User: The target is a 3-hydroxyacyl-ACP dehydratase FabZ family protein from Buchnera aphidicola.

Target sequence: MIFFFFGHFPKKYIFPGVLIVESIAQSSGFLLMYSKKNTAFSNKICGLTGIYKTSFINPVYPGDQMIVESYFKKELSGIYVFSGIVMVKKKIVCRSTISLALL

Starting minibinder: NFFFFFLLFRLAQAIPLGVDKDEIAEEVREALEGILGPIRNVTLDLSKDEEEIELILTIETEDGKQVIITASANKKGKARVSVEFKN

Predicted complex (target, then binder):
């Protein structure tokens, strides 16, 4: 189990997988907000509504530079689906499919 | 690192509103000083054309460390985010 709280990540710990998926969610939210910037999004919040096919392929350590890529896949009934990958040093460390909703 | 990605969500909501760079810099300081220590400088660079938007957030700490957050998105449904730490 990956520990997730501030101040309990001493040196040499593996970066938590939940934070890796969160980075995909935030990248996807950035993409969604940019794509809808001329609509009534100014007062809405973006919520993570699902995490689906997710693989943690390689560990991430403190100090690593993560490169996060998100791709919009589809929308169905106000649910926006994205695929994402996270890379460190040109190696994939995580693949995930997530969904967001505007609330 | 958790706070970095939370900040990108907040910035994504603010972009359509024509956000004042000084307000962004203060929000960054408030969000990140607890993690990074005292912050000397925050710089936000925005670029936008018909196909892409790019945001570069540069944070310099008082002890000389630098954090660079780059986020981009295009109209073909792709976003890219990187976080770089420099000593």
């Amino acid at each position: 189990m990956i520990f997730f709280f501030f101040g309990h990540f001493p040196k040499k710990y593996i970066f938590p997988g939940v934070l890796i998926v969160e980075s995909i969610a935030q990248s996807s939210g950035f993409l969604l907000m940019y794509s809808k910037k001329n609509t009534a999004f100014s007062n809405k919040i973006c919520g993570l509504t699902g995490i689906y096919k997710t693989s943690f392929i390689n560990p991430v350590y403190p100090g690593d530079q993560m490169i996060v890529e998100s791709y919009f896949k589809k929308e169905l009934s106000g649910i926006y689906v994205f695929s994402g990958i996270v890379m460190v040093k040109k190696k994939i460390v995580c693949r995930s499919t997530i969904s967001l909703a505007l609330l | 690192n958790f706070f970095f990605f939370f900040l990108l969500f907040r910035l994504a909501q603010a972009i359509p509103l024509g956000v004042d760079k000084d307000e962004i810099a203060e929000e960054v300081r408030e969000a990140l000083e607890g993690i990074l220590g005292p912050i000397r400088n925050v710089t936000l660079d925005l670029s936008k054309d018909e196909e892409e938007i790019e945001l570069i957030l540069t944070i310099e700490t008082e002890d000389g460390k630098q954090v660079i957050i780059t986020a981009s998105a295009n109209k073909k449904g792709k976003a890219r985010v990187s976080v770089e730490f420099k000593n």

Reply: Every structure here, and every gain, loss or tie in binding, is computed rather than measured.

User: The first mutant puts histidine in place of binder Leu7, threonine in place of Phe9 and tyrosine in place of Pro16. Loop residue Leu7 has no steady contact. In the first helix, Phe9 touches target Gln26, Ile45 and Cys46, and Pro16 touches target Lys37. Is binding preserved, improved or reduced?

Reply: Improved, by prediction, so this becomes the incumbent, the design to build on. Thr9 hydrogen-bonds with target Gln26 and rests against Gly29 and Cys46. Tyr16 covers target Met33, Tyr34 and Lys37, while His7 grazes Gln26. The pose shifts, and binder Gln13 reaches target Asn43. Threonine's hydroxyl plausibly suits the polar glutamine, but no swap earns the credit alone.

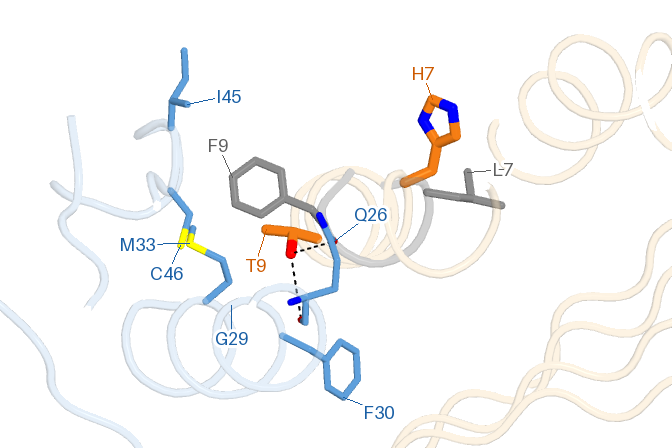
Threonine at binder position 9 and histidine at 7 near target Gln26 and Cys46, with old side chains gray, new ones orange and target residues blue. Each close-up shows one of several predicted models, with close polar atoms joined by dashes; some don't hold up in repeat predictions, and the text doesn't count them.

User: Next come glycine in place of binder Tyr16, leucine in place of Ala73 and methionine in place of Val81. Tyr16 covers that same patch; on the strands, Ala73 meets target Phe30, Leu31 and Tyr34, and Val81 meets target Ser27 and Val68. Is this a stronger or weaker binder than the incumbent?

Reply: Far weaker, as modelled. Gly16 hardly reaches the target, Leu73 keeps alanine's partners, and Met81 lies against target Ser23 and Val68. Glycine may loosen the helix, or the larger residues may crowd the interface.

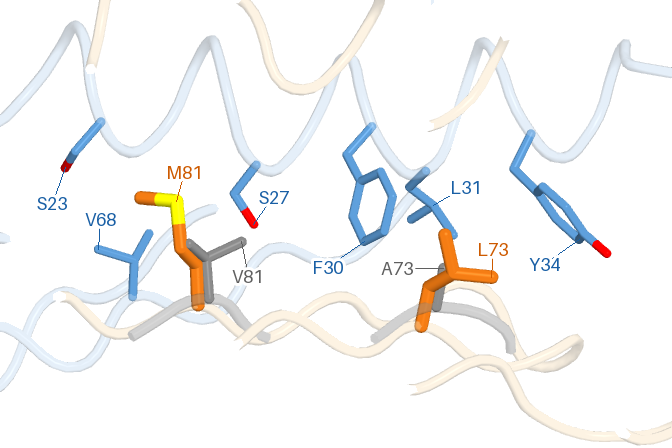
Methionine at binder position 81 and leucine at 73, with target Ser27, Phe30 and Val68.

User: With leucine in place of binder Lys48, a first-strand residue lacking steady contacts, does the binder attach better?

Reply: Yes, it is predicted to, and this becomes the incumbent. Leu48 nestles against target Tyr34 and Lys37, and the backbones of binder Asp49 and Glu50 hydrogen-bond to that tyrosine. An uncharged, greasy side chain probably suits an aromatic ring and a neighboring lysine better than another positive charge does.

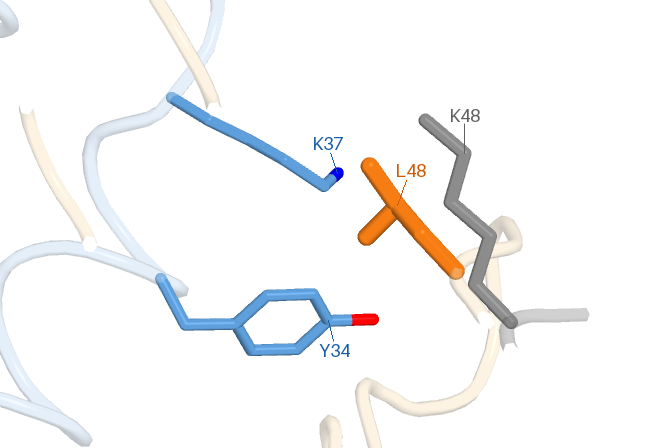
Leucine at binder position 48, with target Tyr34 and Lys37.

User: Binder Lys78, on the fourth strand, touches target Tyr71. Would tyrosine in its place bind better or worse?

Reply: Neither; computed binding is about the same, and the incumbent stays. Tyr78 keeps that contact and hydrogen-bonds to target Glu69, but binder Arg80 loses its salt bridge to that glutamate. The changes may cancel.

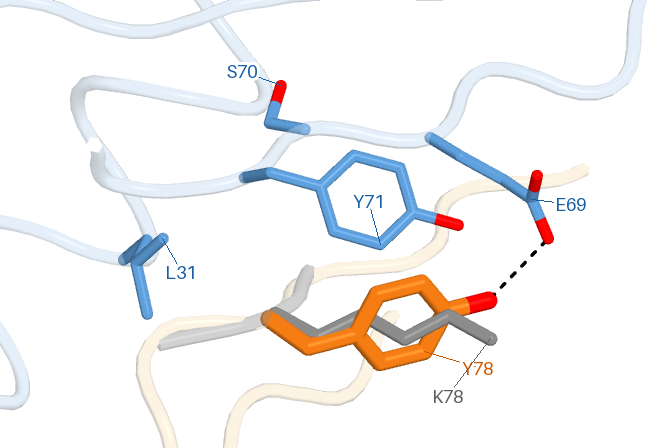
Tyrosine at binder position 78, with target Glu69 and Tyr71.

User: Binder Leu8, in the first helix, touches target Ile2 and Phe30, and its backbone hydrogen-bonds to Gln26. What's the verdict on tryptophan in its place?

Reply: Unfavorable: weaker predicted binding. Trp8 touches only target Gln26, and binder Thr9 loses hydrogen bonds there. The ring may be too bulky for leucine's niche.

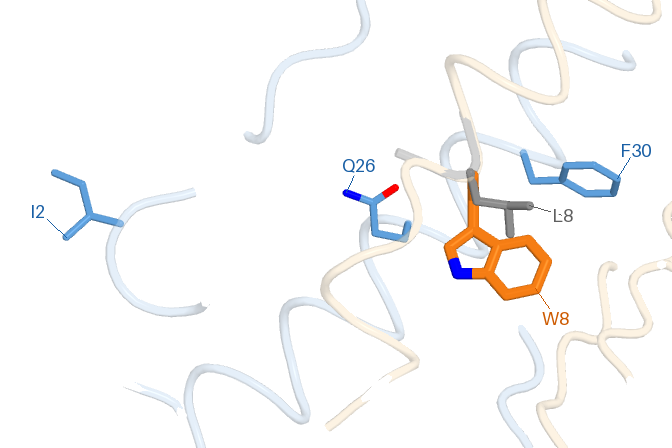
Tryptophan at binder position 8, with target Ile2, Gln26 and Phe30.

User: Binder Ile35, in the second helix, leans on target Phe4. Is binding preserved, improved or reduced with valine in its place?

Reply: Preserved, by prediction, and the swap is not kept. The shorter Val35 only brushes target Phe6, suggesting that the original contact contributes little.

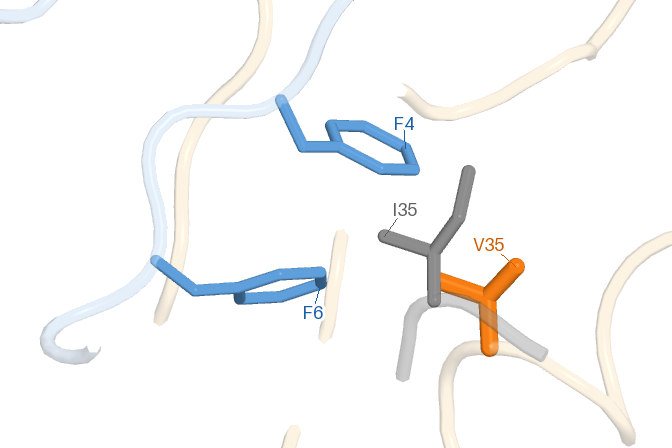
Valine at binder position 35, with target Phe4 and Phe6.

User: Consider tyrosine in place of both binder Phe2 and Leu8, plus aspartate in place of Leu32. Phe2 has no steady partner, Leu8 meets target Ile2, Gln26 and Phe30, and second-helix Leu32 meets target Phe4. Stronger or weaker?

Reply: Far weaker, as computed. Tyr2 skims target Phe15 and Gly63, Tyr8 retains only Gln26, and Asp32 has no lasting contact. Lost hydrophobic packing is a likely cause, though the blame cannot be divided.

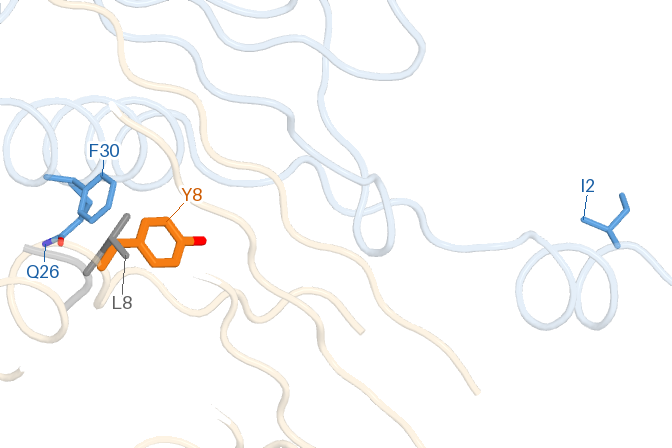
Tyrosine at binder position 8, with target Ile2, Gln26 and Phe30.

User: Does the binder attach better with threonine in place of its Ile35, which touches target Phe4?

Reply: No, it is expected to attach about as before, so isoleucine stays. Thr35 makes no steady contact, again suggesting that this position matters little.

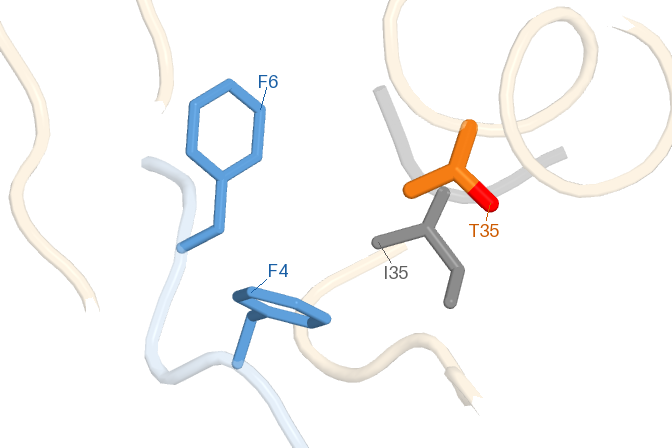
Threonine at binder position 35, with target Phe4 and Phe6.

User: Binder Ala71, on the third strand, sits against target Phe30. Would phenylalanine in its place bind better or worse?

Reply: Far worse, in the prediction. Phe71 still touches that ring, but binder Leu8 loses it, and Thr9 loses hydrogen bonds to target Gln26. The added bulk probably displaces the binder's first helix.

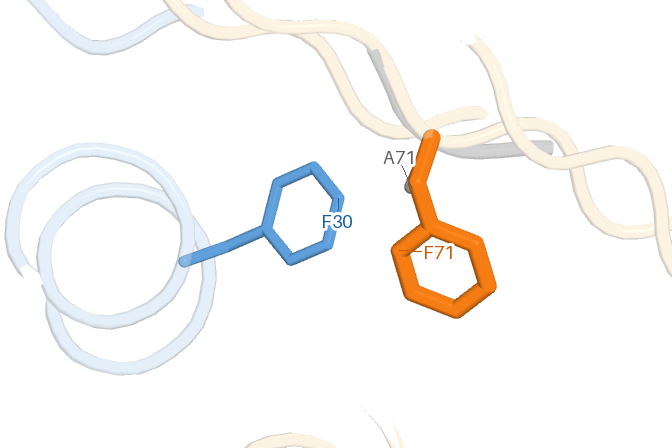
Phenylalanine at binder position 71, with target Phe30.

User: What's the verdict on tyrosine in place of binder Phe2, tryptophan in place of Leu8 and histidine in place of Tyr16? Phe2 lacks steady contacts, Leu8 meets target Ile2, Gln26 and Phe30, and Tyr16 covers target Met33, Tyr34 and Lys37.

Reply: Unfavorable: much weaker modelled binding. Tyr2 touches target His8, Trp8 keeps only Phe30, and His16 keeps only Lys37, hydrogen-bonding to its backbone. Binder Thr9 again loses hydrogen bonds. Tryptophan hurts on its own, so it probably contributes here.

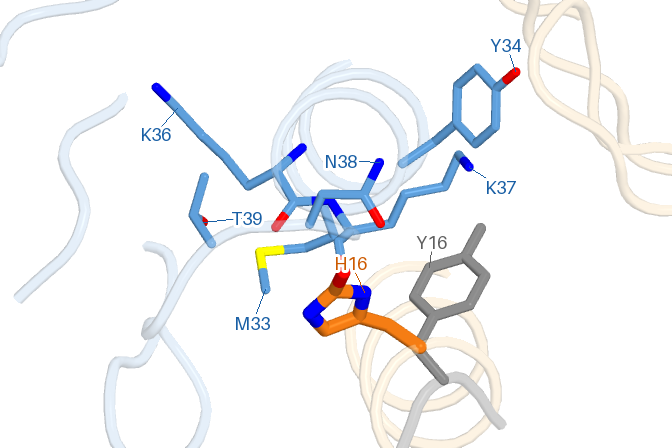
Histidine at binder position 16, with target Met33, Tyr34 and Lys37.

User: Now take methionine in place of both binder Phe6 and Val67, with tyrosine in place of Leu8. Phe6 pairs backbones with target Ile2, third-strand Val67 touches target Phe4, and Leu8 has the same partners as before. Is binding preserved, improved or reduced?

Reply: Greatly reduced, by prediction. Met6 merely grazes target Gln26, and Met67 has no steady partner. Tyr8 keeps target Gln26 and Phe30, but binder Thr9 loses hydrogen bonds. Crowding and a looser hold on the target's N-terminus may both matter.

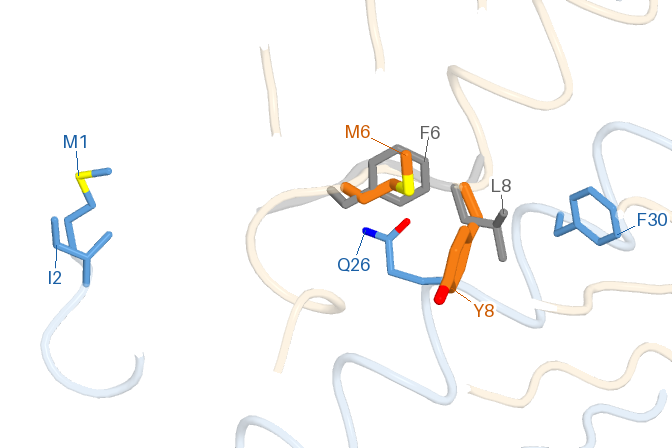
Tyrosine at binder position 8 and methionine at 6, with target Ile2, Gln26 and Phe30.

User: Another mutant has leucine in place of binder His7, glutamate in place of Gln13 and arginine in place of Ala79. His7 touches target Met1. First-helix Gln13 touches target Met33 and hydrogen-bonds to the backbone of Ser42, Asn43 and Lys44. Fourth-strand Ala79 touches target Leu31 and pairs backbones with Ser70. Stronger or weaker?

Reply: Far weaker, as modelled, with no reliable placement from which to read contacts. Arginine may not fit alanine's space, and glutamate's side chain cannot donate hydrogen bonds as glutamine's does.

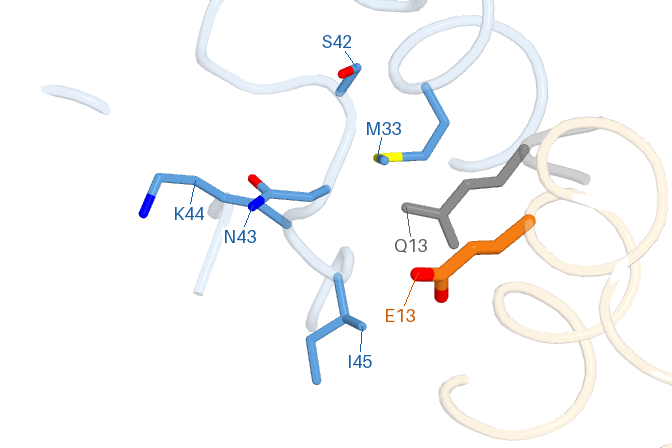
Glutamate at binder position 13, with target Ser42, Asn43 and Lys44.

User: Does the binder attach better with glutamine in place of its Phe6 and tyrosine in place of both His7 and Gln13? They meet target Ile2, Met1 and the Ser42 loop, respectively.

Reply: No, it is predicted to attach less well. Tyr13 retains the loop hydrogen bonds, but Gln6 only brushes target Ile45 and Cys46, Tyr7 has no steady contact, and binder Leu8 leaves target Phe30. The cost may lie around the binder's N-terminus.

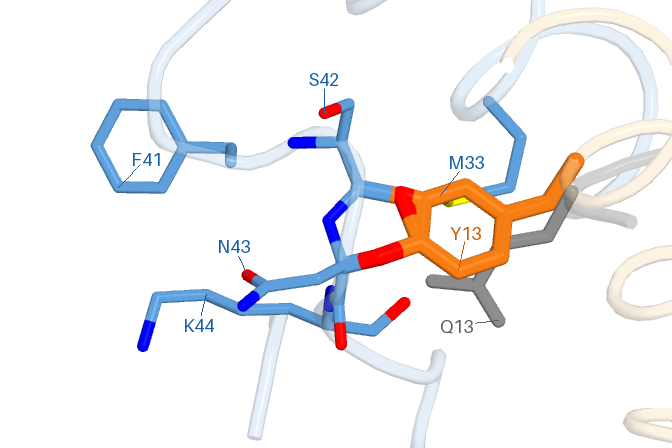
Tyrosine at binder position 13, with target Met33, Ser42 and Asn43.

User: Would serine in place of binder Leu8, beside target Ile2, Gln26 and Phe30, bind better or worse?

Reply: Worse, as computed. Ser8 hydrogen-bonds to target Gln26 and touches Phe30 but loses Ile2. Since tryptophan also falls short, a medium-sized hydrophobic side chain seems to fit best.

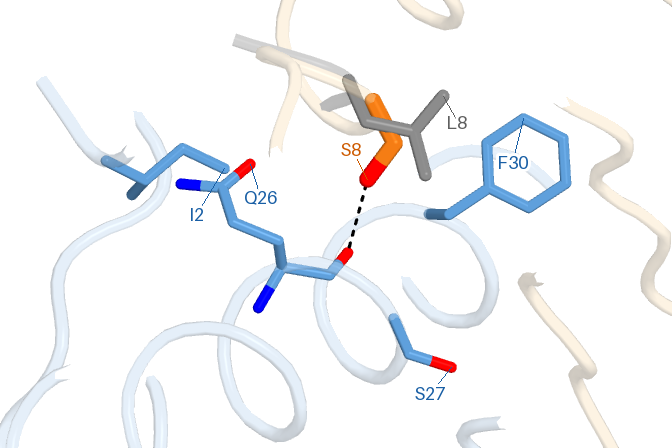
Serine at binder position 8, with target Ile2, Gln26 and Phe30.

User: What's the verdict on leucine in place of binder His7, proline in place of Tyr16 and glycine in place of Glu52? His7 touches target Met1, Tyr16 covers target Met33, Tyr34 and Lys37, and the backbone of second-strand Glu52 hydrogen-bonds to target Tyr34.

Reply: Unfavorable: weaker predicted binding. The binder shifts, Leu7 loses contact, Pro16 keeps only target Lys37, and Gly52 scarcely reaches target Tyr34. Binder Asp49 also loses its bond to that tyrosine, so glycine's flexibility may contribute.

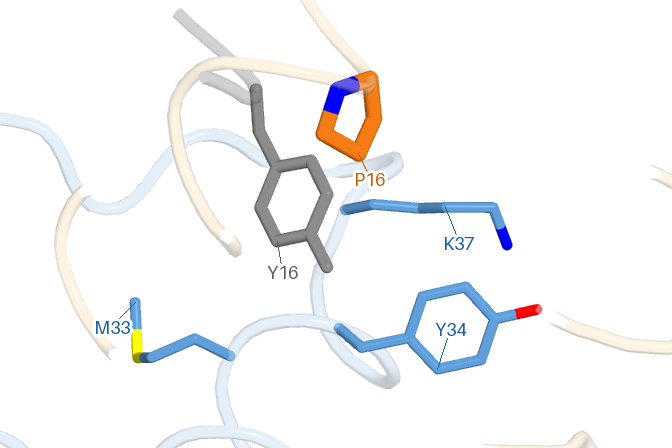
Proline at binder position 16, with target Met33, Tyr34 and Lys37.

User: Is binding preserved, improved or reduced with asparagine in place of binder Ala79, which touches target Leu31 and pairs with Ser70?

Reply: Sharply reduced, by prediction, and no trustworthy pose emerges. A larger, polar side chain probably cannot fit against target Leu31 while the strands stay paired, which could also apply to arginine.

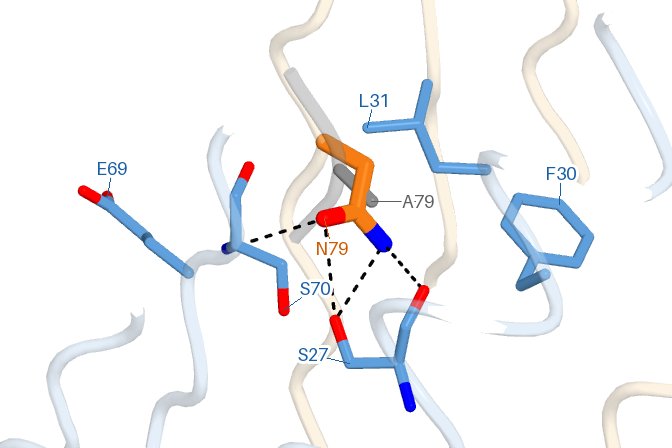
Asparagine at binder position 79, with target Leu31 and Ser70.

User: Take asparagine in place of binder Phe2, isoleucine in place of Glu52 and phenylalanine in place of Gly77. Phe2 has no steady partner, while the backbones of Glu52 and fourth-strand Gly77 bond to target Tyr34 and Phe72, respectively. Stronger or weaker?

Reply: Weaker, as modelled. Those backbone bonds survive, and Asn2 skims target Leu19 and Glu22. The contacts do not explain the loss.

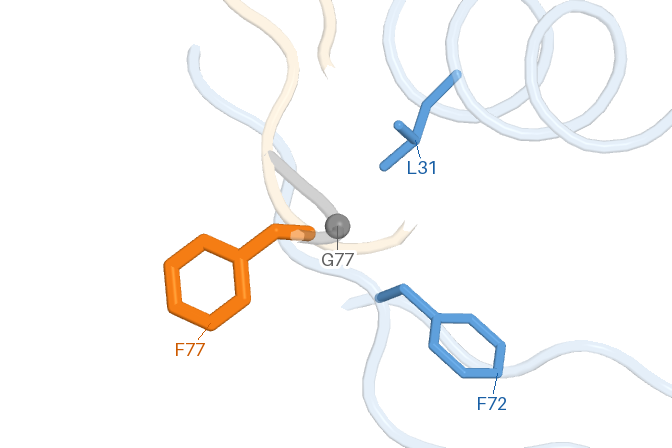
Phenylalanine at binder position 77, with target Leu31 and Phe72.

User: Does the binder attach better with valine in place of its Tyr16, which covers target Met33, Tyr34 and Lys37?

Reply: Yes, it is predicted to, and it becomes the incumbent. Val16 touches only target Lys37, and other contacts lapse, including binder Gln13's bond to target Asn43. The contacts offer no explanation for the gain.

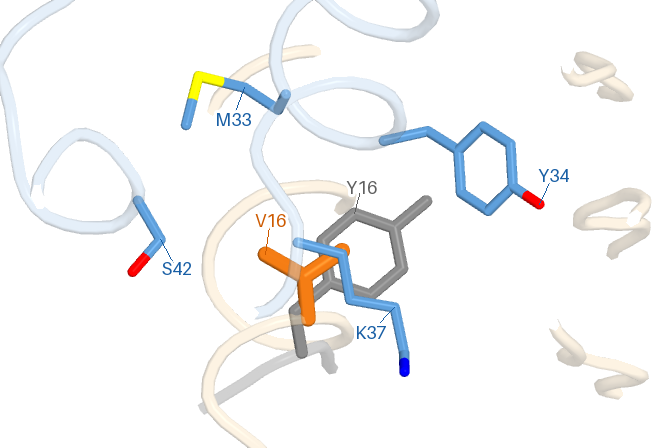
Valine at binder position 16, with target Met33, Tyr34 and Lys37.

User: Which design is best overall?

Reply: The one carrying His7, Thr9, Val16 and Leu48. It is predicted to bind far better than the starting design, with a confidently modelled interface.

Its sequence: NFFFFFHLTRLAQAIVLGVDKDEIAEEVREALEGILGPIRNVTLDLSLDEEEIELILTIETEDGKQVIITASANKKGKARVSVEFKN

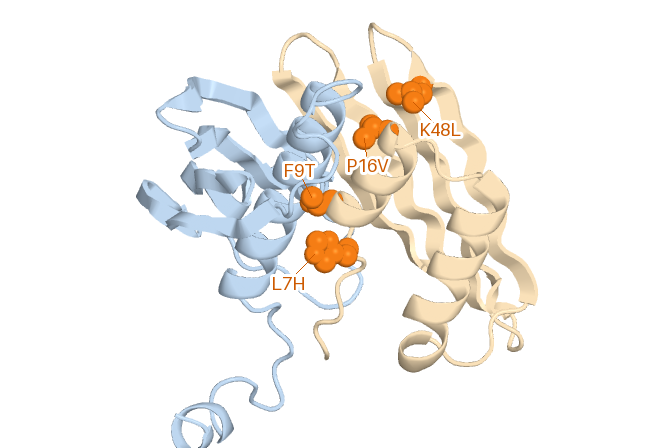
The whole final complex, with the target pale blue, the binder pale orange and side chains that differ from the start as orange spheres.

User: What does this target want from a binder?

Reply: The predictions favor covering the target helix from Gln26 to Lys37 while pairing with a target strand. Binder Gly77, Ala79 and Val81 make that pairing through backbone bonds to target Phe72, Ser70 and Val68, and position 79 favors a small nonpolar residue.

Around target Phe30, they favor leucine at binder position 8 and alanine at 71. Near target Tyr34 and Lys37, they prefer leucine to lysine at binder position 48, and valine to tyrosine at 16. Binder Thr9 and Gln13 supply hydrogen bonds to target Gln26 and the Ser42 loop, though neither is tested alone. Binder positions 35 and 78 tolerate the swaps tried.

They disfavor large aromatics or serine at binder position 8, a bulky ring at 71, and larger polar or charged side chains at 79.